# Side-chain swaps in an antibody Fv against UPF0102 protein CME01_10420

The target is UPF0102 protein CME01_10420 from Alphaproteobacteria.

Target sequence: MKPWQGQVNNFVGQGGEAAAGRFLQQQGYEIVETNWTCKIGEIDLIARQNRLIIFVEVKTSKTIASALQMIGQAQQRRITNAAQIWIRENAFGPSYLFRFDAILVGSDQKLQHIQGAWTA

Starting Fv, numbered sequentially along each chain: VH: QVHLVQSGAEVKEPGSSVTVSCKASGGTFSNYSFSWVRQAPGQGLEWMGGIITMFNVPTSAQRFQGRVTFTADESTTTVYMDLSSLRSDDTAVYYCARYLVVELGGGNYYNVLTKGSWGQGTLVTVSS VL: EIVMTQSPATLSLSSGERATLSCRASRSVSDNLAWYQQKPGQAPRLLIYDASKRATGFSARFAGSGSGTEFTLTISSLQSEDSAIYYCQQDGFGQPWTFGQGTKVEIK

Computed backbone of the complex, before any changes:
């Protein structure tokens, strides 16, 4: 029996971003973008669950604890600014909630989803 | 409790512009989006666009692109709709509506629609 | 844009009757469908969101159903205060909002 499968995206491979994508799909998210890039930055994953849009940074480190410290203010600002561009292009109307998340992946493939890791 | 108070009714000449304001009280202004919807006399509802104040991102319906501008002023907690090149079929009541757009974590997120509120409406009459 | 078509235009019923209002989308909107109630001289009020979830302040007599392109609002025992115009509205992902033209519900 397969676990939950969301939207179409096929996450193969063993990288941290692939593991994060599979995890989000299992949690009921539809993956909207992977490695989305614009002139001022990139966003590792963009996912949707109903009216919630999450902009996700994936960090890989030896342990989950050390991955947590790797998301600095400059990176947060770049992701937030890139999200503004994505929202302008893709999210019409007032019906959506937005959140910035981190998914922390240890070298043992354990992961932690930190919801609301920073605010815009 | 949330209140959206809109500016008063206006009578305008064809070809002119109008600015409708919508002052919000309650909550943290940057946590919301604002939508503008109009209703011509005896007609249905028409979405015009809006602004996500957190990101200062305006969005306009295609039929109004080039004629409408949405802005926000955090210091006065007020959003604005500016509509230009008015014509008689722009006569309508213009509503602002406010919705929470921040999910505060924990897997519990606020449903934005259940926390939305609407202003009282602003009648704009474009005379011939 | 996604066109929302409501039927009937007017629904005249007696108090206590079951009202059924229909809304059709020109393309699938999944569950991204809302219903609004508007009484004369008032702003619209959100009644149903996400196709079937009832907004705070509305009686369990109001129920929304459907998904994709076909949606229904049901009022199980029509009360005099339910006399209003009801609008459906889609807010599908990546789509501008569009409203149906409305269904007027009247009490005979």
């Amino acid at each position: 029996m397969k676990p939950w499968q969301g939207q179409v995206n096929n996450f193969v491979g063993q990288g941290g971003e692939a593991a994060a994508g599979r995890f989000l799909q299992q949690q009921g998210y539809e993956i909207v973008e992977t490695n989305w890039t614009c002139k001022i930055g990139e966003i590792d994953l963009i996912a949707r669950q109903n009216r919630l849009i999450i902009f996700v940074e994936v960090k890989t480190s030896k342990t989950i604890a050390s991955a947590l410290q790797m998301i600095g203010q400059a990176q947060q600002r770049r992701i937030t600014n890139a999200a503004q561009i994505w929202i302008r292009e893709n999210a019409f109307g007032p019906s959506y909630l937005f959140r910035f998340d981190a998914i922390l992946v240890g070298s043992d493939q354990k992961l932690q989803h930190i919801q609301g890791a920073w605010t815009a | 409790q949330v209140h959206l108070v809109q500016s008063g009714a206006e009578v305008k000449e064809p070809g002119s512009s109008v600015t409708v304001s919508c002052k919000a009280s309650g909550g943290t202004f940057s946590n919301y989006s604002f939508s503008w919807v109009r209703q011509a006399p005896g007609q249905g509802l028409e979405w015009m666009g809006g602004i996500i104040t957190m990101f200062n991102v305006p969005t306009s319906a295609q039929r109004f692109q080039g004629r409408v501008t949405f802005t926000a002023d955090e210091s006065t907690t007020t959003v604005y709709m500016d509509l230009s090149s008015l014509r008689s079929d722009d006569t309508a009541v213009y509503y602002c509506a406010r919705y929470l757009v921040v999910e505060l974590g924990g897997g519990n997120y606020y449903n934005v629609l259940t926390k939305g509120s609407w202003g009282q409406g602003t009648l704009v009459t474009v005379s011939s | 844009e996604i066109v929302m078509t409501q039927s009937p235009a007017t629904l005249s019923l007696s108090s206590g009757e079951r009202a059924t209002l229909s809304c059709r989308a020109s393309r699938s909107v999944s569950d991204n469908l809302a219903w609004y109630q508007q009484k004369p001289g008032q702003a619209p009020r959100l009644l149903i969101y996400d196709a079937s979830k009832r907004a705070t302040g509305f009686s369990a007599r109001f129920a929304g159903s459907g998904s994709g392109t076909e949606f229904t609002l049901t009022i199980s025992s029509l009360q005099s205060e339910d006399s209003a115009i009801y609008y459906c509205q889609q807010d599908g992902f990546g789509q501008p909002w569009t409203f149906g033209q409305g269904t007027k519900v009247e009490i005979k």

All structures and outcomes here are computed predictions, not measurements.

## Light-chain CDR3 and the surrounding loops

The first variant makes the light-chain swap F93L. The original ring lies against target V32, R48, I53, W86 and Y96, and its backbone hydrogen-bonds to Y96. Predicted affinity decreases, so the starting design remains the running best. The variant cannot be placed reliably on the target, but leucine may be too small for this largely hydrophobic site.

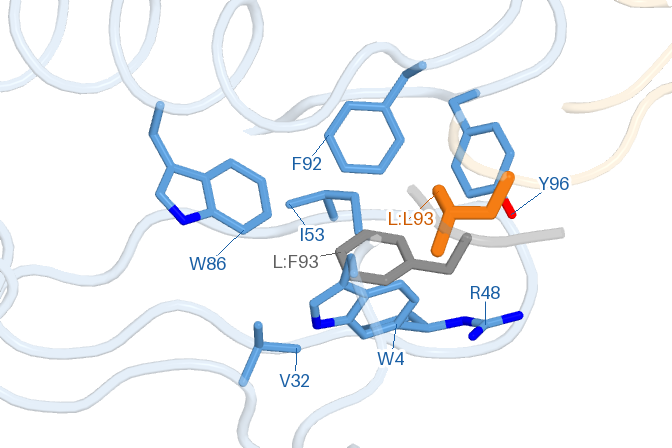
Light-chain F93L among target V32, R48, I53, W86 and Y96, with the old side chain gray, the new one orange and target residues blue. Here and below, any dashes link polar atoms that lie close in one sampled model; the text goes by what most predictions agree on, which may be fewer bonds.

Next, heavy-chain Y99F accompanies light-chain N32E and G94R. Y99 rests on target P94, N32 grazes target N50 and R51, and G94 skims target N90, F92 and Y96. Predicted affinity is about unchanged, and the swaps are not kept. F99 meets target P94 and S95, E32 forms a salt bridge with target R48 and a hydrogen bond to Y96, and R94 pairs with target E33 and hydrogen-bonds to N90. Heavy-chain V57 loses target R88, however, which may offset these additions.

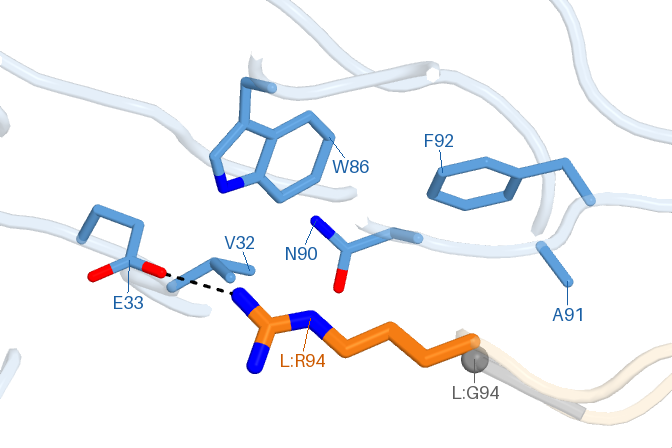
Light-chain G94R beside target E33, N90 and F92.

Another variant combines heavy-chain T59S and G107V with light-chain F93Y. T59 only brushes target A91 and F92, as G107 does target Q115, while F93 occupies the site around target V32 and I53. By the model, this design is less likely to bind and is dropped. No dependable structure emerges. A tyrosine hydroxyl could be awkward to bury, but either heavy-chain swap might also be responsible.

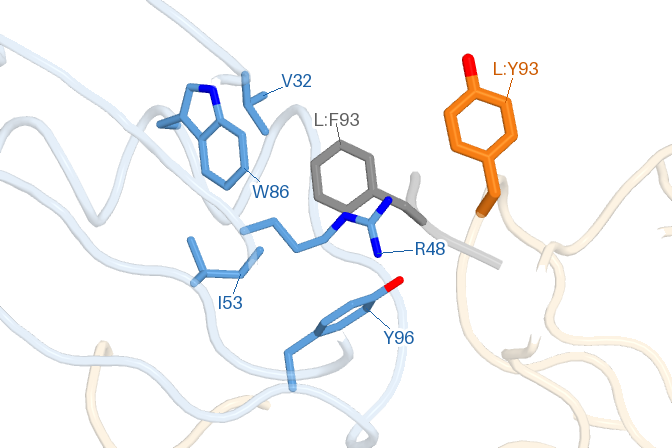
Light-chain F93Y, laid onto the earlier design's pose, with target V32, R48, I53, W86 and Y96.

## Heavy-chain CDR2, CDR3 and their light-chain neighbours

Heavy-chain I52M, V57R and Y99N are tried together. I52 contacts target F98, V57 contacts target Q84 and R88, and Y99 covers target P94. The result is a decrease in predicted affinity, leaving the starting design in place. The pose is too uncertain to interpret, although repulsion from target R88 and the loss of a ring against proline are plausible costs.

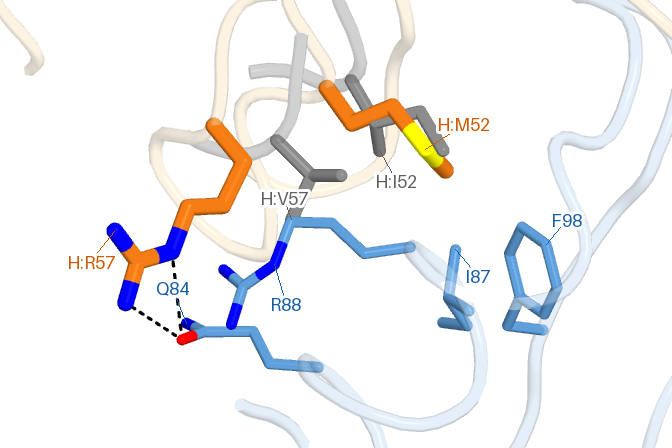
Heavy-chain V57R and I52M near target Q84, I87, R88 and F98.

Heavy-chain V101A shortens a side chain in marginal contact with target P94, Y96 and L97. The model finds this variant more likely to bind, and it becomes the running best. A101 makes a backbone-to-backbone hydrogen bond with target F98, and the heavy-chain F55 backbone gains a bond to target Q84. Removing valine's branch probably lets the main chain approach the target strand.

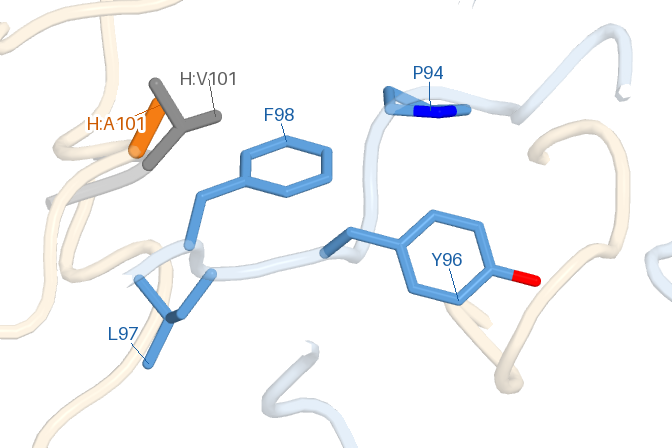
Heavy-chain V101A alongside target P94, Y96, L97 and F98.

On this background come heavy-chain L100W and light-chain N32T and G94A. L100 just reaches target L97, N32 lies against and hydrogen-bonds to target R51, and G94 has no consistent partner. Predicted affinity decreases, and none of the swaps is retained. Without a trustworthy pose, crowding by tryptophan and a lost bond to target R51 remain guesses.

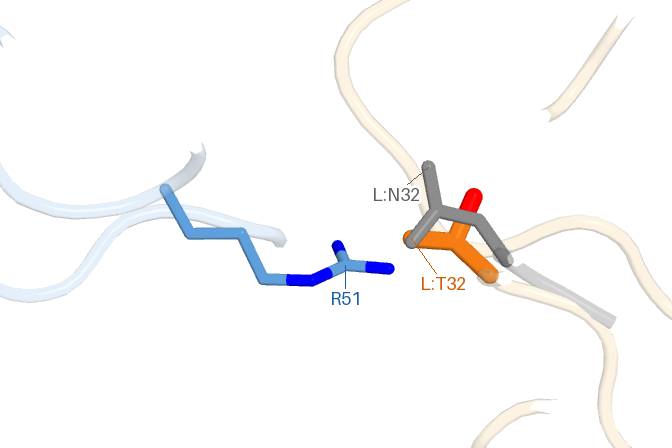
Light-chain N32T, laid onto the earlier design's pose, beside target R51.

The next variant joins heavy-chain M54F to light-chain G94R and W97S. Beforehand, M54 touches target A120, W97 rests on target P94, and G94 is unengaged. Predicted affinity increases, and all three swaps enter the running best. In a shifted pose, F54 spreads across target F100, T119 and A120, while R94 forms a salt bridge with target E33, hydrogen-bonds to N90 and touches F92. S97 hardly reaches target P94. Heavy-chain A101 loses its bond to target F98, and heavy-chain E103 loses target L52 and its salt bridge with R99. Broader packing and the new charge pair may outweigh these losses, though this variant cannot separate their effects.

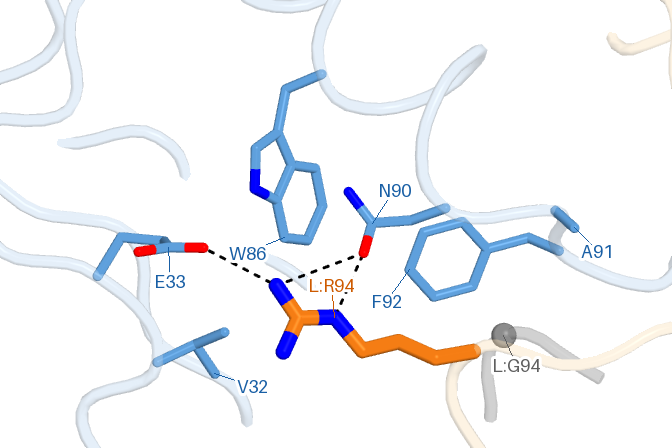
Light-chain G94R near target E33, N90 and F92, with the old binder laid onto the new pose.

## Heavy-chain CDR3 and the flanking contacts

Heavy-chain E103Y replaces a glutamate that now lacks a stable partner. This variant is far more likely to bind, by the model, and takes over as the running best. Y103 lies against target L97 and R99 and makes a backbone-to-backbone hydrogen bond with F98. Elsewhere in the heavy chain, F54 reaches target T80, L100 meets target L97, and the N56 backbone bonds to target R88. The ring probably suits the nonpolar surface of leucine and the arginine stem, steadying the loop along the strand.

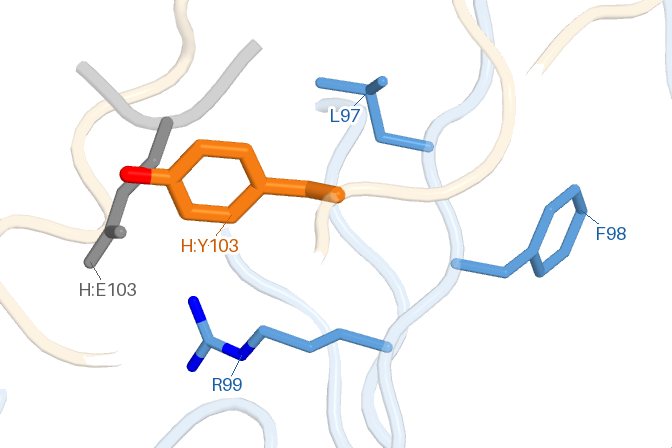
Heavy-chain E103Y with target L97, F98 and R99, the old binder laid onto the new pose.

Heavy-chain F54M and V112S are then combined with light-chain R94G. F54 spans target T80, F100, T119 and A120, V112 grazes target L97, and R94 engages target E33 and N90. Predicted affinity decreases, so the running best stands. M54 keeps only target A120, S112 has no lasting contact, and G94 gives up the arginine's polar bonds. The backbone bonds of heavy-chain N56 and Y103 also disappear, suggesting a cost spread over several sites.

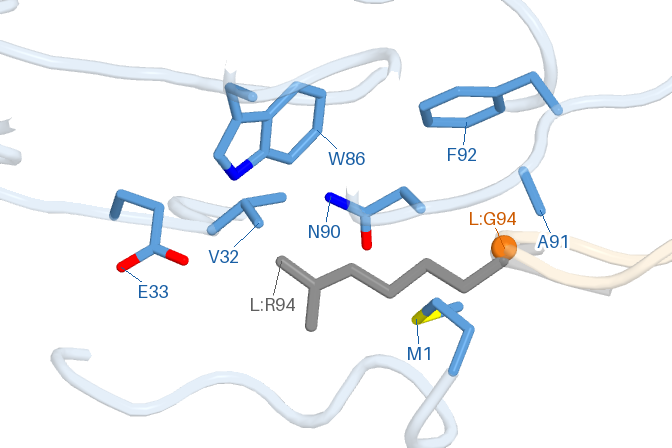
Light-chain R94G near target M1, E33, N90, A91 and F92.

Heavy-chain L104D puts a carboxylate where leucine contacts target T119. A large decrease in predicted affinity follows, and leucine stays. D104 finds no steady partner, and heavy-chain F54, N56 and L100 lose their contacts with target T80, R88 and L97, respectively. New packing by heavy-chain A101 and light-chain R94 does not compensate. Leucine seems to provide a nonpolar support that aspartate, which prefers water, cannot.

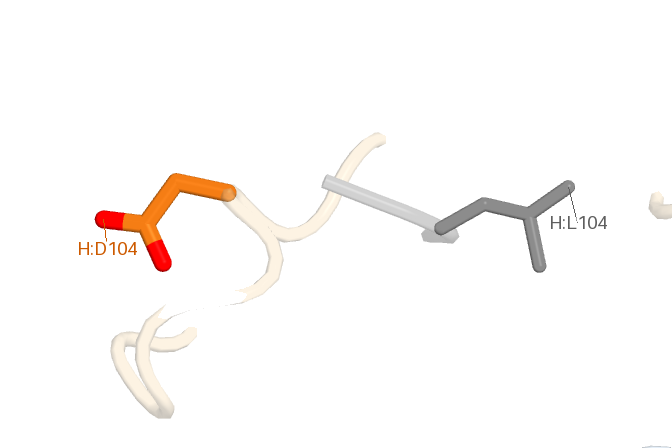
Heavy-chain L104D, with the old binder laid onto the new pose and no target residue close enough to draw.

Heavy-chain L104D recurs with heavy-chain L100P and light-chain N32E. In the running best, L104 meets target T119, L100 meets target L97, and N32 touches target R51 while hydrogen-bonding to Y96. The model makes this variant far less likely to bind, and it is discarded. E32 adds salt bridges with target R48 and R51, but neither P100 nor D104 holds a contact. Given its effect alone, L104D may account for much of the loss.

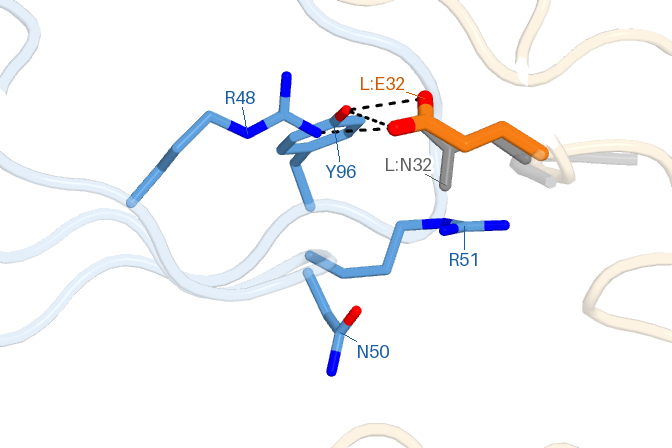
Light-chain N32E among target R48, N50, R51 and Y96.

## The tip of light-chain CDR3

Light-chain F93D replaces the ring that now sits against target V32, R48, I53 and F92. Predicted affinity decreases sharply, and phenylalanine is kept. D93 forms a salt bridge with target R48 and a hydrogen bond to Y96, but abandons V32, I53 and F92, while light-chain D91 loses bonds to target G93 and Y96. A charge pair apparently cannot repay the lost hydrophobic packing. Together with the leucine and tyrosine variants, this suggests a site sensitive to both shape and polarity.

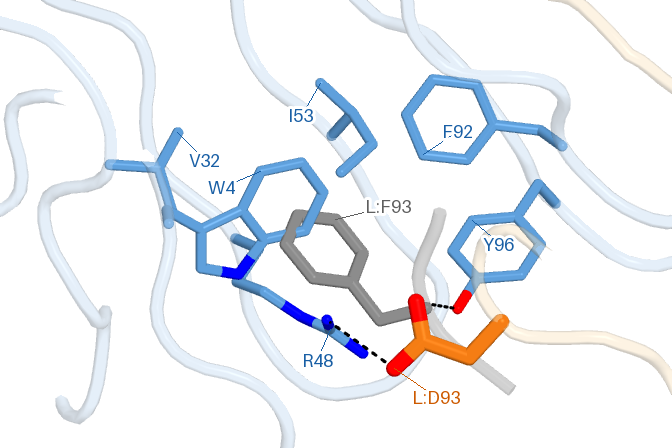
Light-chain F93D with target V32, R48, I53, F92 and Y96.

Light-chain R94N is tried with heavy-chain Y103R and L113F. R94 bonds to target E33 and N90, Y103 lines target L97 through R99, and L113 lightly touches target R51 and S95. The variant is less likely to bind, by the model, and is not carried forward. N94 bonds to target N90 and the A91 backbone but loses E33. R103 keeps target L97 and the F98 bond but loses R99, and F113 settles against target S95. Either lost contact could explain the decline.

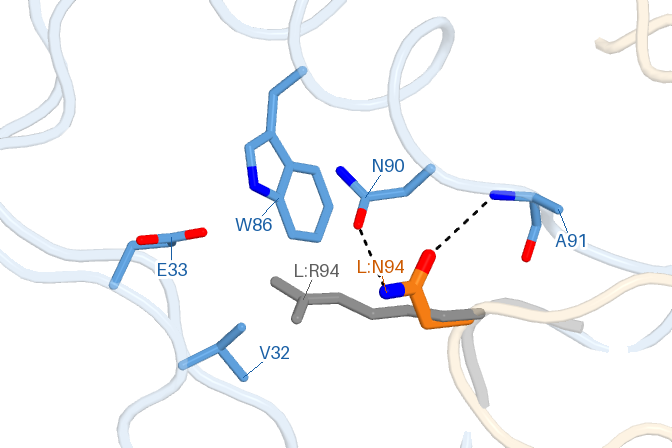
Light-chain R94N beside target E33, N90 and A91.

Light-chain R94G, on its own, removes the side chain bonded to target E33 and N90. Predicted affinity decreases greatly, and arginine remains. G94 merely skims target N90, A91 and F92, and light-chain Q95 and P96 both lose target A91. Arginine therefore appears to brace the loop as well as supply charge. Its value may depend on context, since removing it alongside other swaps costs less, and its first introduction brings no net gain.

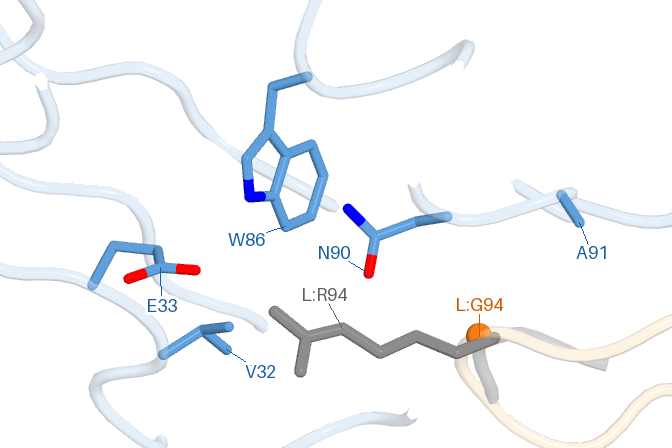
Light-chain R94G with target V32, E33, W86, N90 and A91.

## The interface as a whole

The overall best carries heavy-chain M54F, V101A and E103Y with light-chain G94R and W97S. By the model, it is far more likely to bind than the starting design. Its interface is confidently predicted and again includes the bond between heavy-chain A101 and target F98.

Final sequence: VH: QVHLVQSGAEVKEPGSSVTVSCKASGGTFSNYSFSWVRQAPGQGLEWMGGIITFFNVPTSAQRFQGRVTFTADESTTTVYMDLSSLRSDDTAVYYCARYLAVYLGGGNYYNVLTKGSWGQGTLVTVSS VL: EIVMTQSPATLSLSSGERATLSCRASRSVSDNLAWYQQKPGQAPRLLIYDASKRATGFSARFAGSGSGTEFTLTISSLQSEDSAIYYCQQDGFRQPSTFGQGTKVEIK

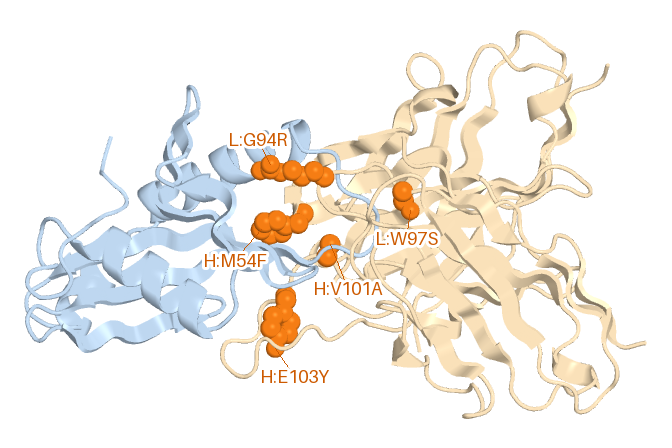
The final complex, with the target pale blue, the binder pale orange and side chains that differ from the start as orange spheres.

The predictions favor a binder that follows the target's L97–F100 strand while holding the loop before it. In the heavy chain, this means a small residue at 101 and an aromatic at 103, both with backbone bonds to target F98, and a nonpolar leucine at 104 against target T119. Phenylalanine at heavy-chain 54 broadens the packing, although its benefit, like that of light-chain S97, is never isolated.

In the light chain, the predictions favor phenylalanine at 93 against target V32 and I53, and arginine at 94 reaching target E33 and N90. They disfavor shrinking either residue, or placing aspartate at light-chain 93 or heavy-chain 104. Added salt bridges to target R48 or R51 bring no predicted gain in the variants tried, and appear to be poor substitutes for nonpolar packing.